Biochemist: This site mixes greasy side chains with backbone groups that need hydrogen-bond partners, so a binder must satisfy both. The target is a WG repeat-containing protein from Sphingobacterium, possibly a single domain: MGILDDNFHIICQPEYDHIGPFYDGRAWVIKGQKGGFVNSAFRLVIPIEYDCVEAYALGFTRVEKDGEAFYIDVHGKRIQPSDTEIAERRNAIERRNTGFFEFSS

We start from this 88-residue minibinder: MPFYILMPLKYLKPIAKRLDEETGYKVEIIQLSEKLFLLKFTDKNGNIVYVPGTLNDIDGELKILFTVRDEEVFEVIVRVLKKFAKEQ

In silico complex, binder last:
């Protein structure tokens, strides 16, 4: 197990089957059939209790638990976004899929 | 179950160079797409391990999330990262 400075974060013991991309400081994680979210230091900040998880956008995400879909903020607090906020989130996600990140090749 | 490393993109080339120089592996960076990278580790016998990485924007800084399934390769990466971090 190694501890690195603020710019390097590692998980010395494997804990998660999958980690998604980081948005809004959160990446979804899968362990078994459940999901939760880690921060960029790989600390679990939203418990692994959800049946479905997806990437954050505009400060919130959609999750499913026990057949119910709802939204949570970056702290895992259940929220009720407006229809406008939901549409804006959808548009932001779609821009990720069609956008271009600058790279040094 | 894999190990994970999150590191700034700006250190990718110097870290890969250090790995190539110090570990007995030949180490190459391969960019497969805008967001997908591989580190290719070749040992002295010609055996190859690939370490995939995805590009992430975290608070305006580009970082690569590497997924490392090979324990020996993980250990040599961590060793070099520790040395590199002490020198900064």

Structural biologist: All structures and binding effects here are computed estimates, still needing experimental confirmation. The binder's first strand pairs with the target's backbone, while its later strands and second helix cover hydrophobic residues.

Biochemist: Can the P2M, Y4R, L6S mutant out-bind the starting design?

Structural biologist: No, it is predicted to fall far short, with no reliable placement. Binder Pro2 only grazes the target, but first-strand Tyr4 and Leu6 cover target Ile19, Phe22 and Phe42. Charged arginine and small, polar serine probably suit that patch poorly, though their effects are inseparable. The start remains our working design.

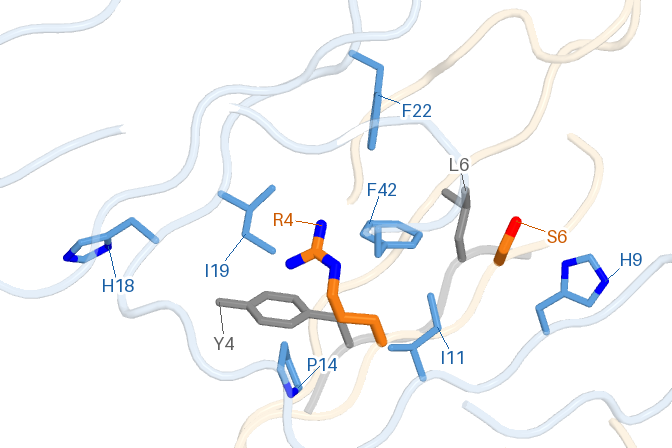
Y4R and L6S near target Ile19, Phe22 and Phe42, with old side chains gray, new ones orange and target residues blue. Here and below, any dashes link polar atoms that lie close in one sampled model; some don't hold up in repeat predictions, and the text doesn't count them.

Biochemist: Does M1Q confer improved recognition of the target?

Structural biologist: No, predicted recognition worsens. Binder Met1 lies against target Pro14, Glu15 and Tyr16. Glutamine may be too polar to cover those rings, but its position is uncertain.

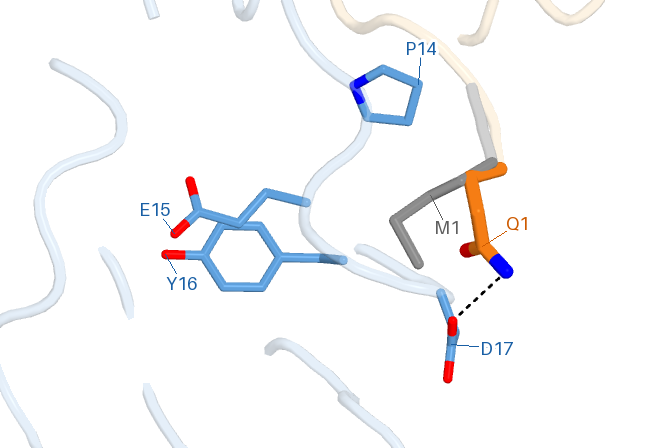
M1Q with target Pro14, Glu15 and Tyr16.

Biochemist: Could F3M, L6F and E34D cost the binder some grip?

Structural biologist: Yes, the modelled grip loosens. Binder Phe3 meets target Cys12 and Pro14, while Glu34, in a loop, meets target Phe100. Removing a ring, enlarging binder Leu6 or shortening the acid could each spoil the fit; no dependable pose distinguishes them.

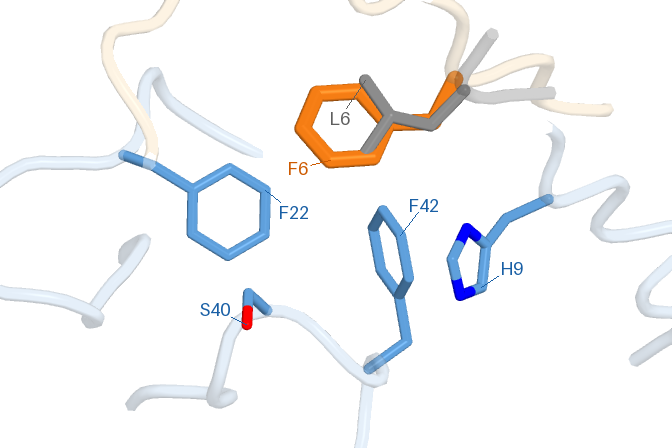
L6F with target Phe22, Ser40 and Phe42.

Biochemist: Can M1E, E34K and L81A together beat the working design?

Structural biologist: No, they fall well short in the prediction, and the docking is unclear. Binder position 1 turns acidic beside target Glu15, the loop reverses a charge, and alanine shrinks the second-helix leucine covering target Leu4 and Phe8. Any could contribute.

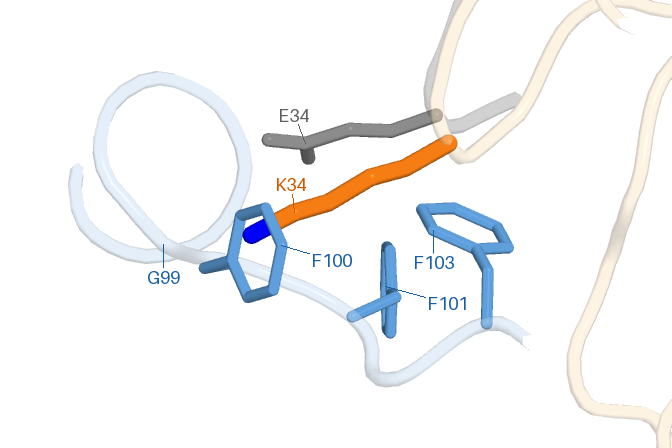
E34K, laid onto the earlier pose, near target Phe100.

Biochemist: Does L65Q improve recognition?

Structural biologist: No, computed recognition is much worse, without a trustworthy pose. Binder Leu65, on the fifth strand, nestles against target Ile19, Phe22 and Phe42. An amide there would probably shed water without finding replacement hydrogen bonds.

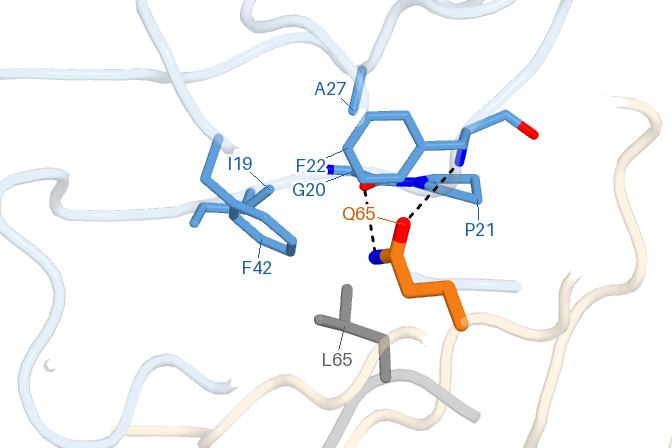
L65Q with target Ile19, Phe22 and Phe42.

Biochemist: Could K35W weaken the hold?

Structural biologist: Yes, the predicted hold weakens. The binder's loop residue Lys35 only brushes target Tyr23 and Arg96. With the mutant's placement unresolved, contacts don't explain the loss.

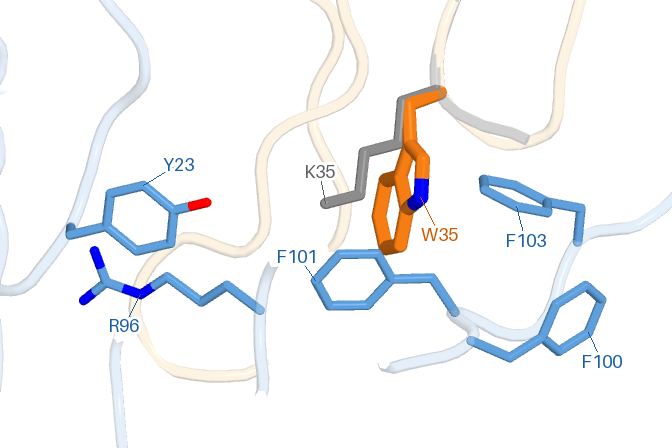
K35W, laid onto the earlier pose, near target Tyr23 and Arg96.

Biochemist: Can the Y4F mutant out-bind the working design?

Structural biologist: Yes, by a wide predicted margin. Binder Phe4 retains target Ile19 and Phe42, trades Ile11 for Cys12 in both packing and backbone bonding, and adds Tyr16 and His18. Without a hydroxyl to bury, the ring apparently settles better. This becomes the working design.

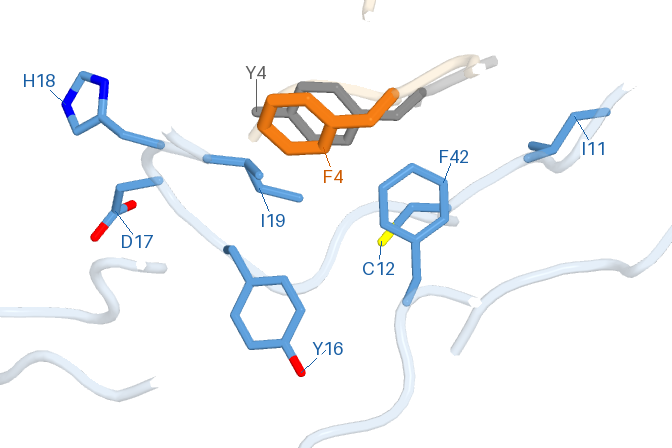
Y4F with target Cys12, Tyr16, His18, Ile19 and Phe42.

Biochemist: Does Q31L bring better recognition?

Structural biologist: No, modelled recognition drops sharply. Binder Gln31, on the second strand, now hydrogen-bonds to the backbone of target Phe101 and Phe103. Leucine cannot, and makes no lasting contact. Binder Phe4 also slips back to target Ile11.

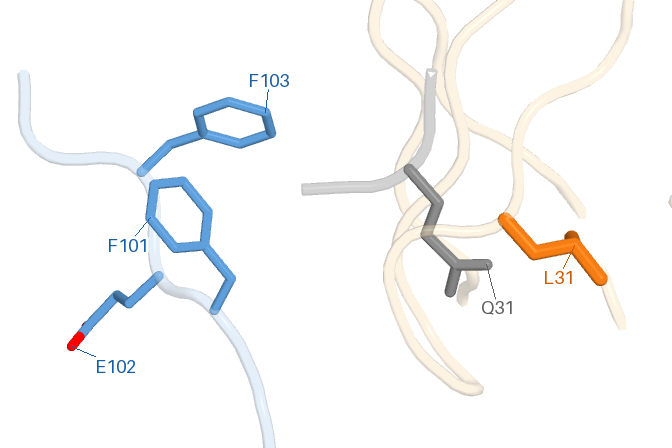
Q31L with target Phe101 and Phe103.

Biochemist: Could L12Y, N56Q and L81F loosen the grip?

Structural biologist: Yes, greatly, by prediction. In the binder's first helix, Tyr12 loses leucine's contact with target Phe103. Binder Phe81 keeps target His9 but loses Phe8, while Gln56 preserves asparagine's bond to target Phe22. The larger rings may fit badly, but blame cannot be assigned.

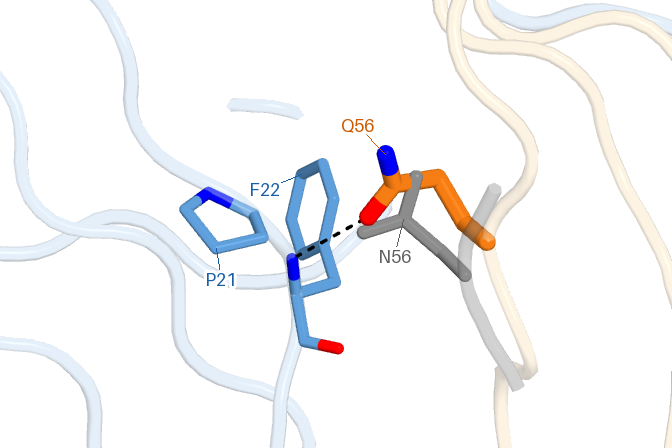
N56Q with target Pro21 and Phe22.

Biochemist: Can E34Y, L81I and A85E outdo the working design?

Structural biologist: Yes, predicted binding improves. Binder Ala85, in the second helix, simply touches target Phe8; glutamate reaches Asn7 too, and hydrogen-bonds to the Phe8 and His9 backbone and the His9 side chain. Binder Tyr34 keeps only target Phe100, and Ile81 only His9. The new bonds are a plausible cause, though nothing isolates them. All three substitutions join the working design.

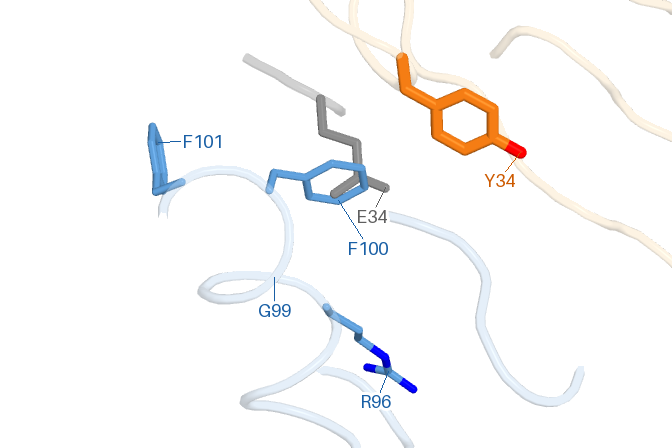
E34Y with target Arg96, Gly99, Phe100 and Phe101.

Biochemist: Does N56Q alone improve recognition?

Structural biologist: No, it is computed to be far worse. On the binder's fourth strand, glutamine still bonds to the target's Phe22 backbone and adds Pro21. However, binder Phe4 loses target Tyr16, and Glu85 its bond to target Phe8. The extra methylene may displace the binder.

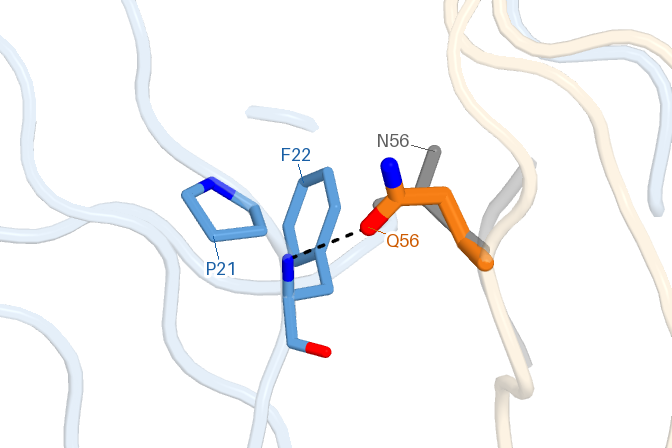
N56Q beside target Pro21 and Phe22.

Biochemist: Could M7A, I81R and K82E cost some grip?

Structural biologist: Yes, the expected loss is large. Binder Ala7 sits closer to target His9 than methionine does, Glu82 gives up lysine's glancing contact, and Arg81 bonds to the His9 backbone. Meanwhile, binder Glu85 loses target Asn7 and its Phe8 bond, so arginine may be competing with it.

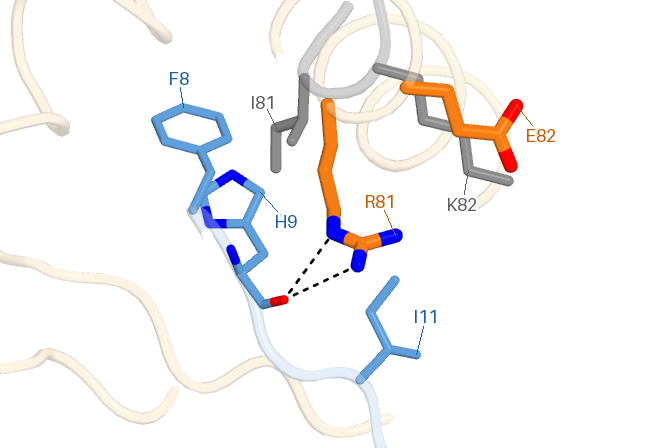
I81R and K82E with target Phe8, His9 and Ile11.

Biochemist: Can the N56W mutant bind better?

Structural biologist: No, it falls far short in the prediction, with no credible pose. Tryptophan replaces the short amide bonded to target Phe22 with a bulky ring. Together with the glutamine result, that suggests little room for anything longer.

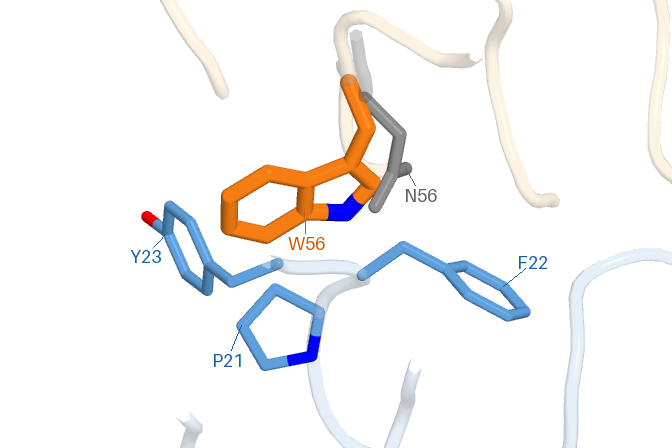
N56W, laid onto the earlier pose, near target Pro21, Phe22 and Tyr23.

Biochemist: Does P8I sharpen recognition?

Structural biologist: No, predicted recognition is much poorer. Binder Pro8 rests on target Phe8. Isoleucine, having a backbone NH, pairs with target Asn7 instead, and binder Phe4 and Leu6 bond to target Ile11 and His9, as those positions do in the starting design. Proline may help hold the preferred strand register.

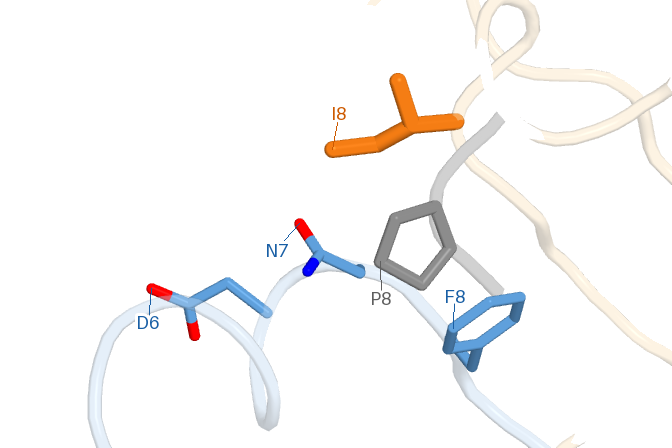
P8I with target Asp6, Asn7 and Phe8.

Biochemist: Could L6F, Y34F and F84L weaken the grip?

Structural biologist: Yes, the modelled grip loosens considerably. Binder Phe34 adds target Gly99 and Phe101, but second-helix Leu84 loses phenylalanine's contact with target Phe8. Binder Phe6 pairs with target His9 rather than Ile10, and Phe4 returns to target Ile11. That register shift may matter, whichever substitution drives it.

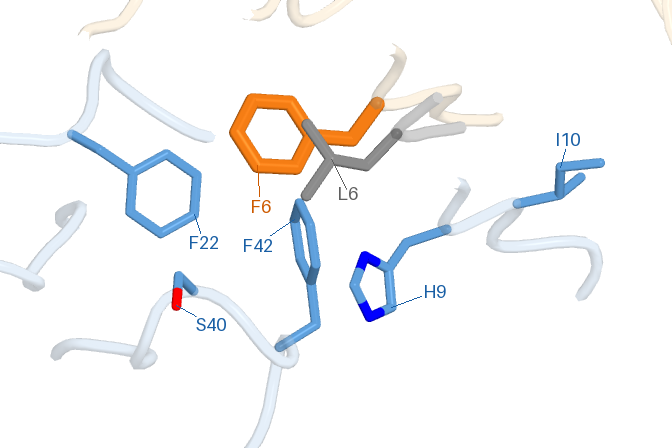
L6F with target His9, Ile10, Phe22 and Phe42.

Biochemist: Can I81M out-bind the working design?

Structural biologist: No, it trails badly in the prediction. Methionine trades target His9 for Phe8 and Ile10, while binder Glu85 again loses target Asn7 and its Phe8 bond. Compact isoleucine may leave the glutamate better placed.

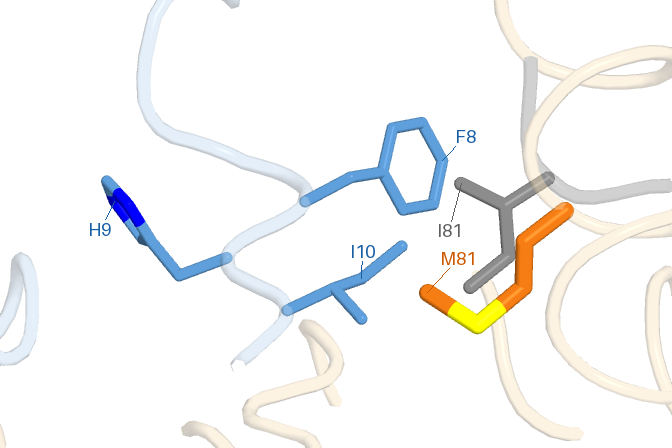
I81M with target Phe8, His9 and Ile10.

Biochemist: Does F4Y improve recognition in this background?

Structural biologist: No, computed recognition worsens greatly. Tyrosine keeps target Ile19 and Phe42 and regains Ile11, but loses Tyr16, His18 and the backbone bond to Cys12. Again, the hydroxyl seems unwelcome.

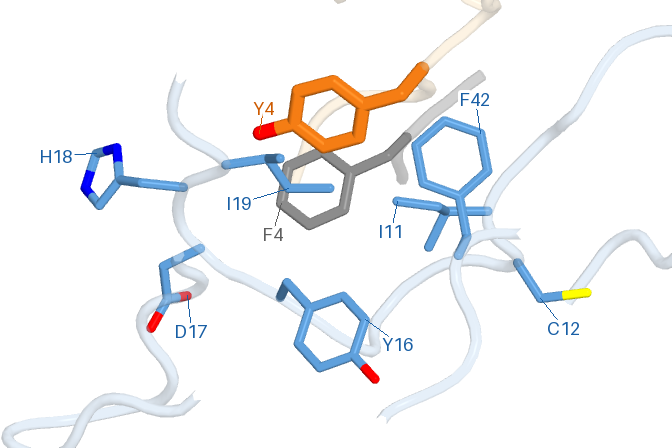
F4Y with target Ile11, Cys12, Tyr16 and His18.

Biochemist: Could F4Y with K35R and I58M cost some grip?

Structural biologist: Yes, a great deal is predicted to go, leaving no convincing pose. Binder Lys35 is peripheral, whereas fourth-strand Ile58 covers target Phe22 and Ser40. The tyrosine alone is damaging, so the other substitutions cannot be judged.

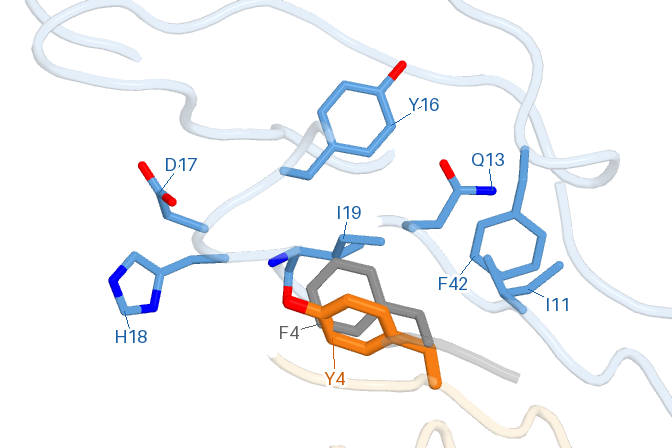
F4Y with target Tyr16, His18, Ile19 and Phe42.

Biochemist: Which design comes out best overall?

Structural biologist: The one carrying Y4F, E34Y, L81I and A85E, with a confidently modelled interface and far better predicted binding than the start: MPFFILMPLKYLKPIAKRLDEETGYKVEIIQLSYKLFLLKFTDKNGNIVYVPGTLNDIDGELKILFTVRDEEVFEVIVRVIKKFEKEQ

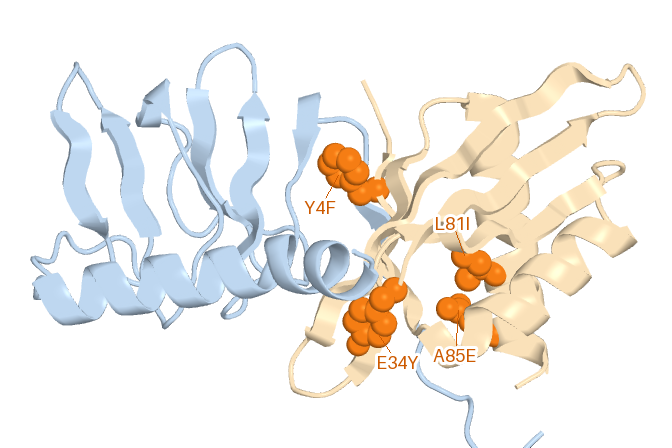
The final complex, with the target pale blue, the binder pale orange and side chains differing from the start as orange spheres.

Biochemist: So what does this target want?

Structural biologist: The predictions favor a binder strand paired with target Ile10 and Cys12, carrying phenylalanine at position 4, with Met1 and Pro8 flanking it. Binder Leu6, Ile58 and Leu65 supply nonpolar cover around target Ile19, Phe22 and Phe42, and Phe84 covers target Phe8. Short Asn56 suits the target's Phe22 backbone, and binder Gln31 is worth keeping. Binder Ile81 and Glu85 beside target His9, with Tyr34 on target Phe100, are favored as a set.

The predictions argue against a hydroxyl on the binder's ring at position 4, polarity at 65, longer side chains at 56 or 81, and extra contacts that come at the price of the strand register.